Q: An arginine in a loop of the target lies against the antibody's light chain, with acidic residues nearby. The target is a RidA family protein from Actinomycetota, and the binder is an antibody Fv, numbered sequentially along each chain.

Target: MVQPAGHYELYTTEQGWVFVSGQTGEDGDRLAPDLSAQTAQAIRNIATILEGAGASLEDVKKTTCFLANIDDFAEFNAAYARGMGTAKPARSTVGVAGLPDGALVEIEAWAFLRQ

Starting design: VH: EVKLEESGGGLVQPGGSMKLSCATSGFFFGLYLMDWVRQSPEKGLEWVAEIRTAYKGGATYYAESVKGRFTISRDDSKRRVYLQMNTLRAEDTGIYYCTGGKNRATGLEYWGQGTLVTVSA VL: DVVMTQTPLSLPVSLGNQASISCRSSQSLVDEFGVIYLHWYLQKPGQSPKLLIYKASKRASGVPDRFSGSGSGTDFTLKISRVEAEDLGVYFCSQSFDRSRTFGSGTKLEIK

Structure prediction before any mutation:
């Protein structure tokens, strides 16, 4: 997982909600080699951030997924399903003009913890 | 069409200063790390400096031979990268290329045509 | 710094023949994901360098398939299956594994 390098936090909380910043398939300064590996790593990064906030993937209510190339949707979808396991939040998936550092995918997540 | 155009080179005396500029167009500049690479007959291609994207905090890195004397910077709103060169030495003579890539693993994807810097008494 | 050693320094070749250029790094260029930080550039006469191969074996956009790269760890090879006149120039290998970049000394490909 990558520490914030700009004007943002890894996550914020409000009244039981946990807002996780967009995660790419980076681990430290290294980017996973392909779309499937990057999707898996992005989900692992989200899970790690959620753990720091006292939450897990099972608490995620919404994901937004950004693809550098929407034609990768089928490969992304398979890797996403493997990475999310039994967690099945609402999801948006869109193609974008570009992602930072040559990333093929970025995922943000909203989780809810009952208080 | 991607374009990188260096300017600011020329003749300078040892100990002098010079600022190189690189104007870019045709790609999403803010998503690219940017580098300066120089070339001389004696040393071939020699990396000089790199500046990372805002997503990486704009971190800068320098070759040991220029550390403390050169400063790389970028202006994403103008799509420009700069190289401030101070305390110039004869061994800094060469053609300076503006170049960049998406990340460290993709190599340097785009190159300008270069600007000549001559450091001579 | 990682040292890049290219051989040969000069490679005369007949058009249509295969060419092979070697590059060795002083340390492994492979990260924890298995990604290889080795690249090849071609500088044609009077031009700036241009990326040919990245990640040891991936062709950059517009690069013909007669160019192929291979290798892992510390030993890398660039092959040109059938040399054409437009392939003449100086070939450089380069690493970007650490926070620096280093280039080999170049291999001049020229007509025999």
């Amino acid at each position: 997982m990558v520490q914030p390098a700009g004007h943002y936090e890894l996550y914020t909380t409000e009244q039981g909600w946990v807002f996780v910043s967009g995660q790419t398939g980076e681990d430290g300064d290294r980017l996973a080699p392909d779309l499937s590996a990057q999707t898996a790593q992005a989900i692992r990064n989200i899970a790690t951030i959620l753990e720091g906030a006292g939450a897990s993937l099972e608490d995620v209510k919404k994901t937004t997924c950004f693809l550098a190339n929407i034609d990768d949707f089928a490969e992304f979808n398979a890797a996403y399903a493997r990475g999310m396991g039994t967690a099945k939040p609402a999801r948006s998936t869109v193609g974008v003009a570009g992602l930072p550092d040559g990333a093929l995918v970025e995922i943000e997540a909203w989780a809810f913890l009952r208080q | 069409e991607v374009k990188l155009e260096e300017s600011g080179g020329g003749l300078v005396q040892p100990g002098g200063s010079m600022k190189l500029s690189c104007a870019t167009s045709g790609f999403f500049f803010g998503l690219y790390l940017m580098d300066w690479v120089r070339q001389s007959p004696e040393k071939g291609l020699e990396w000089v400096a790199e500046i990372r994207t805002a997503y990486k905090g704009g971190a800068t890195y320098y070759a040991e031979s220029v550390k403390g004397r050169f400063t790389i910077s970028r202006d994403d709103s103008k799509r420009r990268v700069y190289l401030q060169m101070n305390t110039l030495r004869a061994e800094d003579t060469g053609i300076y290329y503006c170049t960049g890539g998406k990340n460290r693993a993709t190599g340097l994807e785009y190159w300008g045509q270069g600007t000549l810097v001559t450091v001579s008494a | 710094d990682v040292v890049m050693t290219q051989t040969p320094l000069s490679l005369p070749v007949s058009l249509g023949n295969q060419a092979s250029i070697s590059c060795r790094s002083s340390q492994s260029l492979v990260d924890e994901f298995g990604v290889i930080y080795l690249h090849w550039y071609l500088q044609k006469p009077g031009q700036s360098p241009k990326l040919l191969i990245y990640k040891a074996s991936k062709r950059a956009s517009g690069v013909p398939d007669r160019f192929s790269g291979s290798g892992s760890g510390t030993d890398f090879t660039l092959k040109i299956s059938r040399v054409e006149a437009e392939d003449l120039g100086v070939y450089f290998c380069s690493q970007s594994f650490d926070r620096s970049r280093t280039f080999g000394s170049g291999t001049k490909l020229e007509i025999k």

How do they meet?

A: The light chain gathers around target Arg30, while the heavy chain covers the target loop from Ala97 to Gly102 and reaches Glu26. Every structure and binding outcome here comes from computation rather than experiment.

Q: Heavy-chain p.Phe28Gln would impair recognition of the target. True?

A: Not true; recognition is predicted to improve. In CDR-H1, Phe28 only grazes target Ala97, whereas glutamine hydrogen-bonds to its backbone. An amide probably suits this exposed backbone better than a nonpolar ring. This mutant becomes the best design so far.

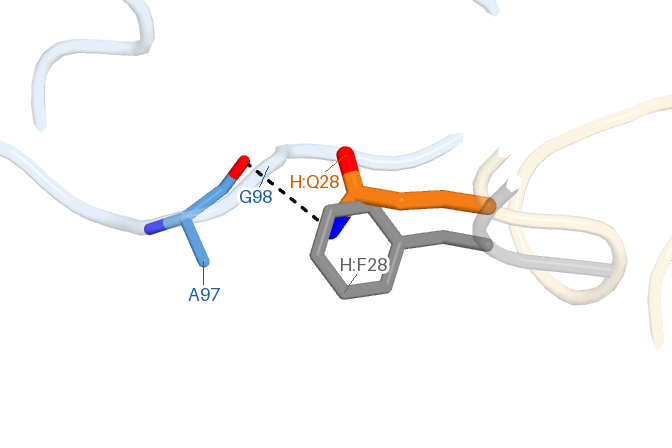
Heavy-chain p.Phe28Gln beside target Ala97 and Gly98, with the old side chain gray, the new one orange and target residues blue. Only one of the repeated predictions is pictured each time, with dashes for its possible hydrogen bonds; the text follows the consensus of the predictions, so the two can differ.

Q: Does a mutant combining heavy-chain p.Lys102Asn and p.Asn103Thr with light-chain p.Phe97Ser gain or lose affinity?

A: It loses a great deal of predicted affinity, and no reliable pose emerges. In CDR-H3, Lys102 originally rests on target Gly102 and Asn103 hydrogen-bonds to the Asp101 backbone; in CDR-L3, Phe97 lies against target Arg30. Any of the edits could be responsible, and none is kept.

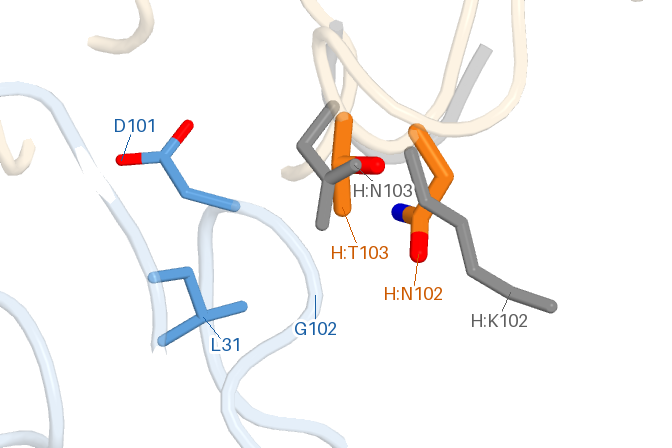
Heavy-chain p.Asn103Thr and p.Lys102Asn with target Leu31, Asp101 and Gly102.

Q: After light-chain p.Phe97Tyr, does the antibody bind more or less avidly?

A: Apparently neither; modelled binding is about the same. Both rings lie against target Arg30, and the hydrogen bond from the light-chain backbone persists. The added hydroxyl finds no new partner, and the best design so far keeps phenylalanine.

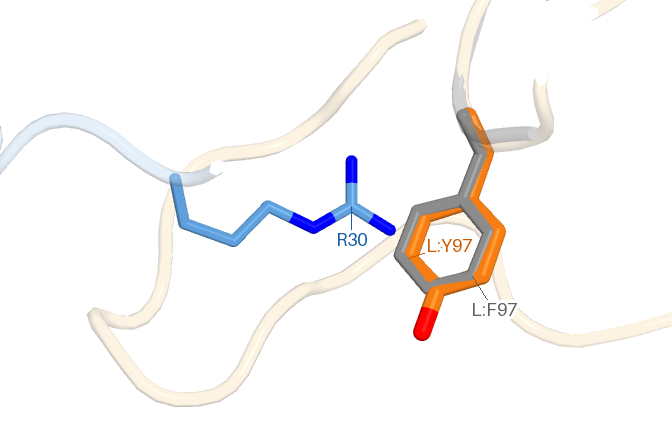
Light-chain p.Phe97Tyr beside target Arg30.

Q: Is the effect of light-chain p.Phe33Ile on affinity positive, negative or null?

A: Strongly negative in the prediction, which finds no dependable pose. Phe33, in CDR-L1, nestles among target Asp27, Arg30, Leu31, Ala32, Pro33 and the helix residue Gln41. A smaller, branched side chain probably cannot cover that surface as a flat ring does. Phenylalanine stays.

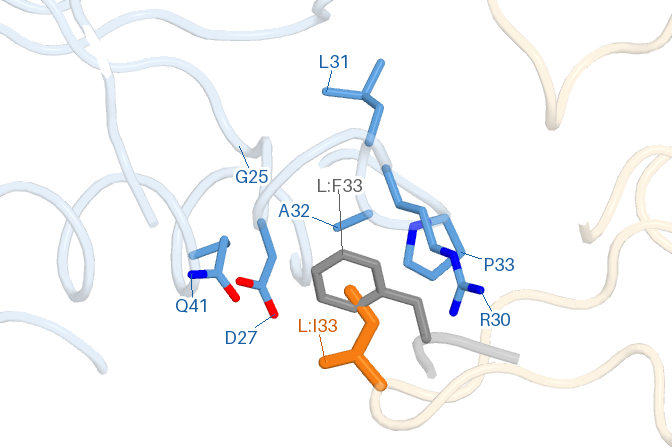
Light-chain p.Phe33Ile among target Gly25, Asp27, Arg30, Leu31, Ala32, Pro33 and Gln41.

Q: What consequence does heavy-chain p.Tyr55Asp have for binding?

A: Predicted binding weakens. This CDR-H2 position still touches target Pro100, but trades an aromatic ring for a negative charge near Asp101, both plausible costs. Heavy-chain Leu31 gains contact with target Leu99, while heavy-chain Gln28 loses its hydrogen bond. The edit is dropped.

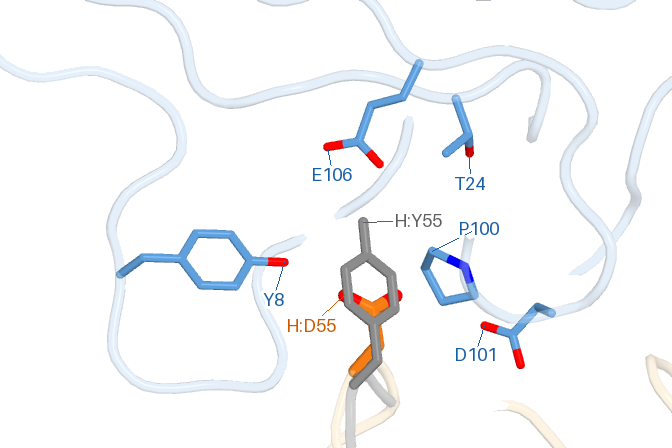
Heavy-chain p.Tyr55Asp with target Tyr8, Thr24, Pro100, Asp101 and Glu106.

Q: Is binding diminished in the mutant with heavy-chain p.Tyr55Phe and p.Leu108Phe plus light-chain p.Phe97Tyr?

A: No; it is predicted to be enhanced. Heavy-chain Phe55 keeps a ring on target Pro100, light-chain Tyr97 preserves the Arg30 contacts, and heavy-chain position 108, in CDR-H3, has no consistent target contact before or after. Elsewhere, salt bridges appear from heavy-chain Arg52 to target Asp29 and Asp101, and from heavy-chain Arg104 to Asp29. These may explain the gain, but no single edit can be credited. All three are carried forward.

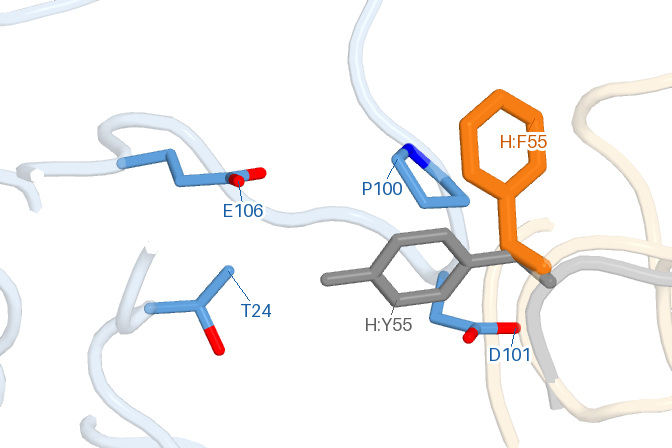
Heavy-chain p.Tyr55Phe with target Thr24, Pro100, Asp101 and Glu106.

Q: Heavy-chain p.Thr53Asn would impair recognition. True?

A: Not true; modelled recognition improves. Thr53, in CDR-H2, only brushes target Pro100 and Asp101, while the longer asparagine hydrogen-bonds to Asp101. Heavy-chain Leu31 also settles against target Leu99 and Pro100 and forms a backbone-to-backbone hydrogen bond with Asp101. These gains seem to outweigh the packing on Asp101 lost by heavy-chain Lys56 and Asn103. The edit joins the best design so far.

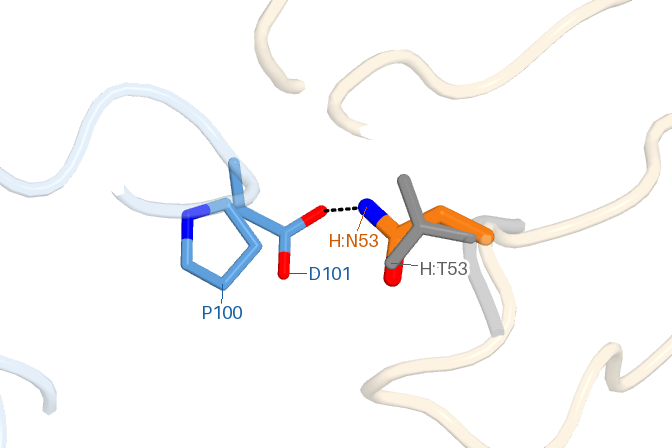
Heavy-chain p.Thr53Asn beside target Pro100 and Asp101.

Q: Does the heavy-chain p.Lys56Val mutant gain or lose affinity?

A: It loses predicted affinity. Lys56, in CDR-H2, forms salt bridges with target Glu26 and Asp101. Valine, short and uncharged, merely skims Ala5 and Asp101, and light-chain Glu32 also slips off target Arg30. This acidic patch appears to want a long, positive side chain, so lysine stays.

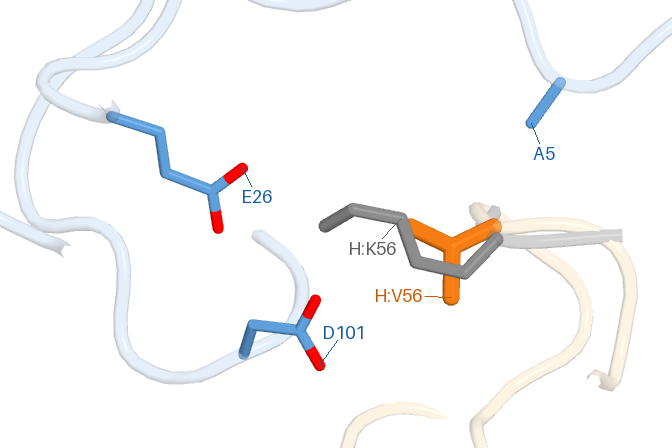
Heavy-chain p.Lys56Val with target Ala5, Glu26 and Asp101.

Q: With heavy-chain p.Gln28Pro and p.Lys102Pro plus light-chain p.Glu32Ser, does the antibody bind more or less avidly?

A: Less avidly, the model suggests. Heavy-chain Pro28 cannot donate the hydrogen bond to target Ala97, and heavy-chain Pro102 hardly reaches Gly102, where lysine rests. Light-chain Ser32 removes a negative charge near target Asp27 but gives up contact with Arg30. Heavy-chain Asn103 regains packing on Asp101. The individual effects cannot be separated, and all three edits are dropped.

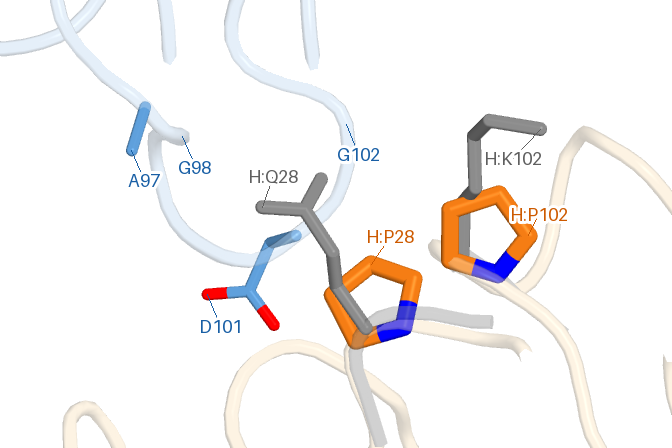
Heavy-chain p.Lys102Pro and p.Gln28Pro with target Ala97, Gly98, Asp101 and Gly102.

Q: Is the effect of heavy-chain p.Arg52Asn positive, negative or null?

A: Negative for computed affinity. The CDR-H2 salt bridge to target Asp101 gives way to a glancing contact, and light-chain Glu32 leaves target Arg30. Heavy-chain Lys56 and Asn103 now pack against Asp101, but apparently cannot make up for the missing charge pair. Arginine is retained.

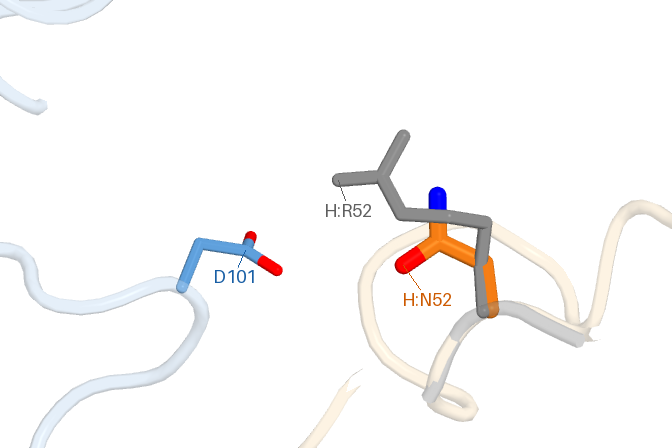
Heavy-chain p.Arg52Asn beside target Asp101.

Q: What does heavy-chain p.Phe55Asn do to binding?

A: Predicted binding becomes much weaker. Asparagine still touches target Pro100, heavy-chain Lys56 and Gly57 pick up contacts with target Ala5, and light-chain Glu32 loses Arg30. Those changes hardly explain so large a drop. Since neutral asparagine fares poorly as well as aspartate, the likely common cause is losing the aromatic face against proline. Phenylalanine remains.

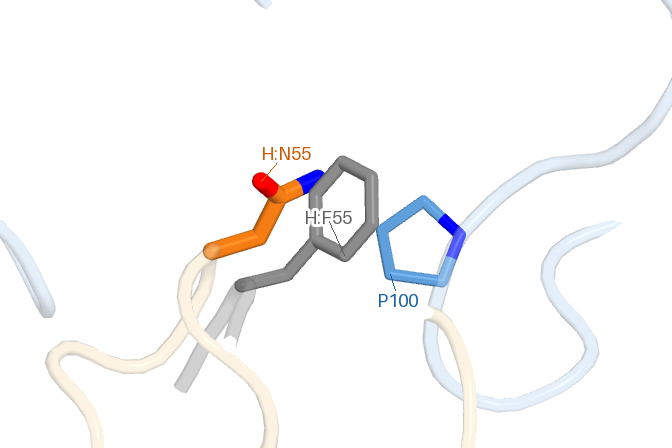
Heavy-chain p.Phe55Asn beside target Pro100.

Q: Is binding diminished in the light-chain p.Phe33Leu mutant?

A: Yes, the prediction has it diminished. Leucine keeps target Arg30 and Ala32 but loses Asp27, Leu31, Pro33 and Gln41, and neighboring light-chain Glu32 draws away from Asp27 and Arg30. Together with the isoleucine result, this suggests that hydrophobicity is insufficient without the ring's breadth. The edit is not kept.

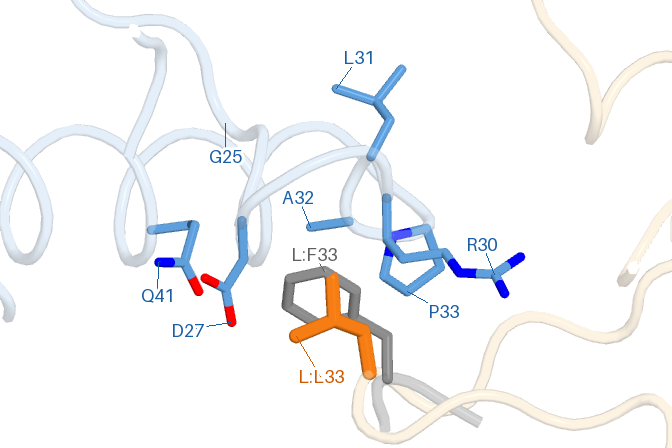
Light-chain p.Phe33Leu among target Gly25, Asp27, Arg30, Leu31, Ala32, Pro33 and Gln41.

Q: Heavy-chain p.Leu31Tyr would impair recognition. True?

A: True, according to the model. Like leucine, tyrosine at this CDR-H1 position lies along target Gly98, Leu99 and Pro100 and keeps the backbone hydrogen bond with Asp101. However, heavy-chain Gln28 loses its bond to target Ala97, perhaps because the bulkier ring shifts the loop. Leucine stays.

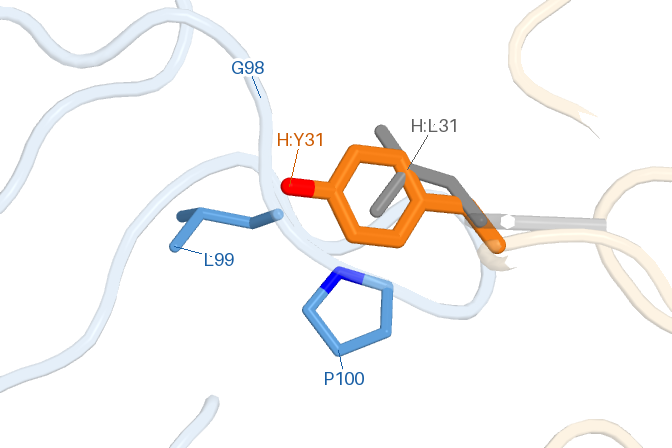
Heavy-chain p.Leu31Tyr with target Gly98, Leu99 and Pro100.

Q: Does the heavy-chain p.Asn103Asp mutant gain or lose affinity?

A: It loses heavily in predicted affinity. Asparagine hydrogen-bonds to the target Asp101 backbone, while aspartate simply sits against Asp101 and Gly102. The shapes are similar, so the likely problem is replacing a hydrogen-bond donor with a negative charge on an acidic loop. Heavy-chain Lys102 also loses target Gly102, and new contacts from heavy-chain Lys56 and Gly57 do not compensate. The edit is discarded.

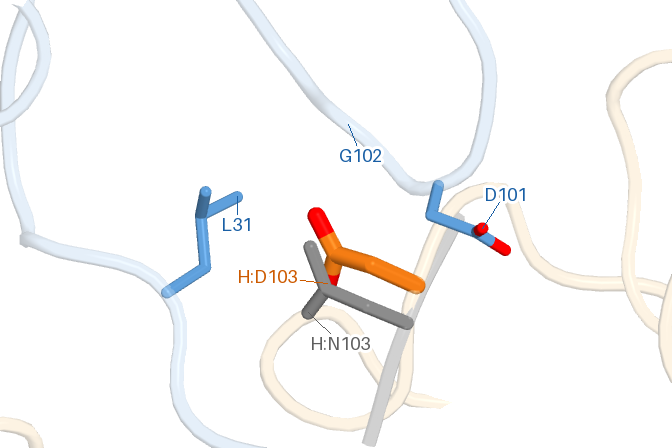
Heavy-chain p.Asn103Asp with target Leu31, Asp101 and Gly102.

Q: After heavy-chain p.Asn53Arg and p.Lys56Tyr plus light-chain p.Asp31Glu, is binding more or less avid?

A: Far less avid in the prediction, with no trustworthy pose. The edits replace heavy-chain Asn53, which hydrogen-bonds to target Asp101, heavy-chain Lys56, which pairs with Glu26 and Asp101, and light-chain Asp31, which rests on Arg30. Losing the lysine's charge may contribute, as with valine, but the blame cannot be assigned. None is carried forward.

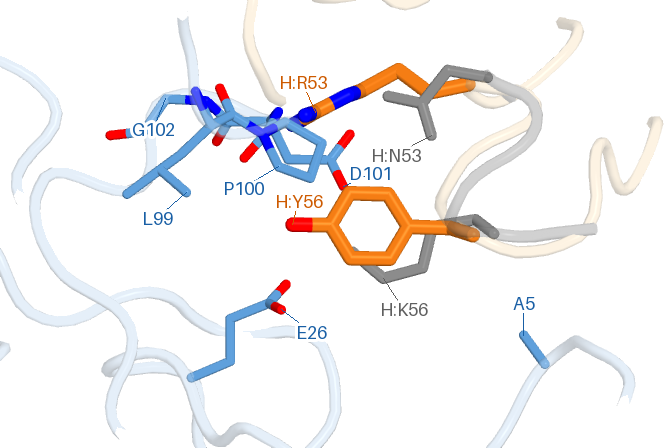
Heavy-chain p.Lys56Tyr and p.Asn53Arg, laid onto the earlier design's pose, with target Ala5, Glu26, Leu99, Pro100, Asp101 and Gly102.

Q: Which design is best overall?

A: The one carrying heavy-chain p.Phe28Gln, p.Thr53Asn, p.Tyr55Phe and p.Leu108Phe with light-chain p.Phe97Tyr. It is predicted to bind far better than the starting design, with a confidently modelled interface.

Final design: VH: EVKLEESGGGLVQPGGSMKLSCATSGFQFGLYLMDWVRQSPEKGLEWVAEIRNAFKGGATYYAESVKGRFTISRDDSKRRVYLQMNTLRAEDTGIYYCTGGKNRATGFEYWGQGTLVTVSA VL: DVVMTQTPLSLPVSLGNQASISCRSSQSLVDEFGVIYLHWYLQKPGQSPKLLIYKASKRASGVPDRFSGSGSGTDFTLKISRVEAEDLGVYFCSQSYDRSRTFGSGTKLEIK

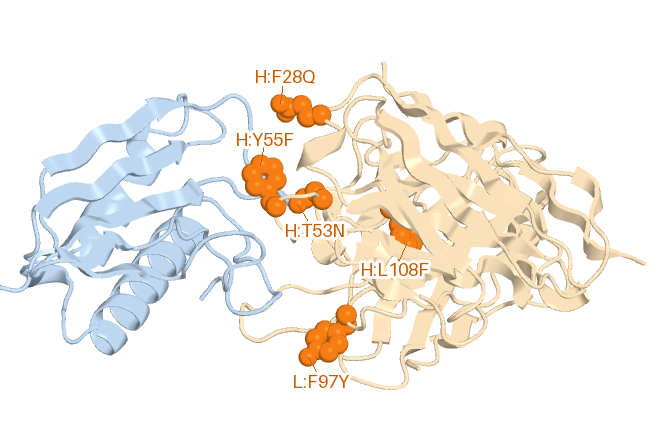
The whole final complex, with the target pale blue, the binder pale orange and side chains that differ from the start as orange spheres.

Q: What does this target want from a binder?

A: The predictions favor positive charges and hydrogen-bond donors around target Asp101: heavy-chain Arg52, Asn53, Asn103 and Lys56, which also reaches Glu26. Heavy-chain Arg104 and light-chain Arg99 pair with target Asp29, although neither is tested by an edit. Along target Ala97 to Pro100, the heavy chain does best with glutamine at 28, leucine at 31 and an aromatic ring at 55. Around target Arg30, the light chain does best with phenylalanine at 33, and either phenylalanine or tyrosine serves at 97.

The predictions argue against acidic side chains near target Asp101, removing the charge at heavy-chain 52 or 56, enlarging heavy-chain Leu31 to tyrosine, and replacing the rings at heavy-chain 55 or light-chain 33 with smaller side chains.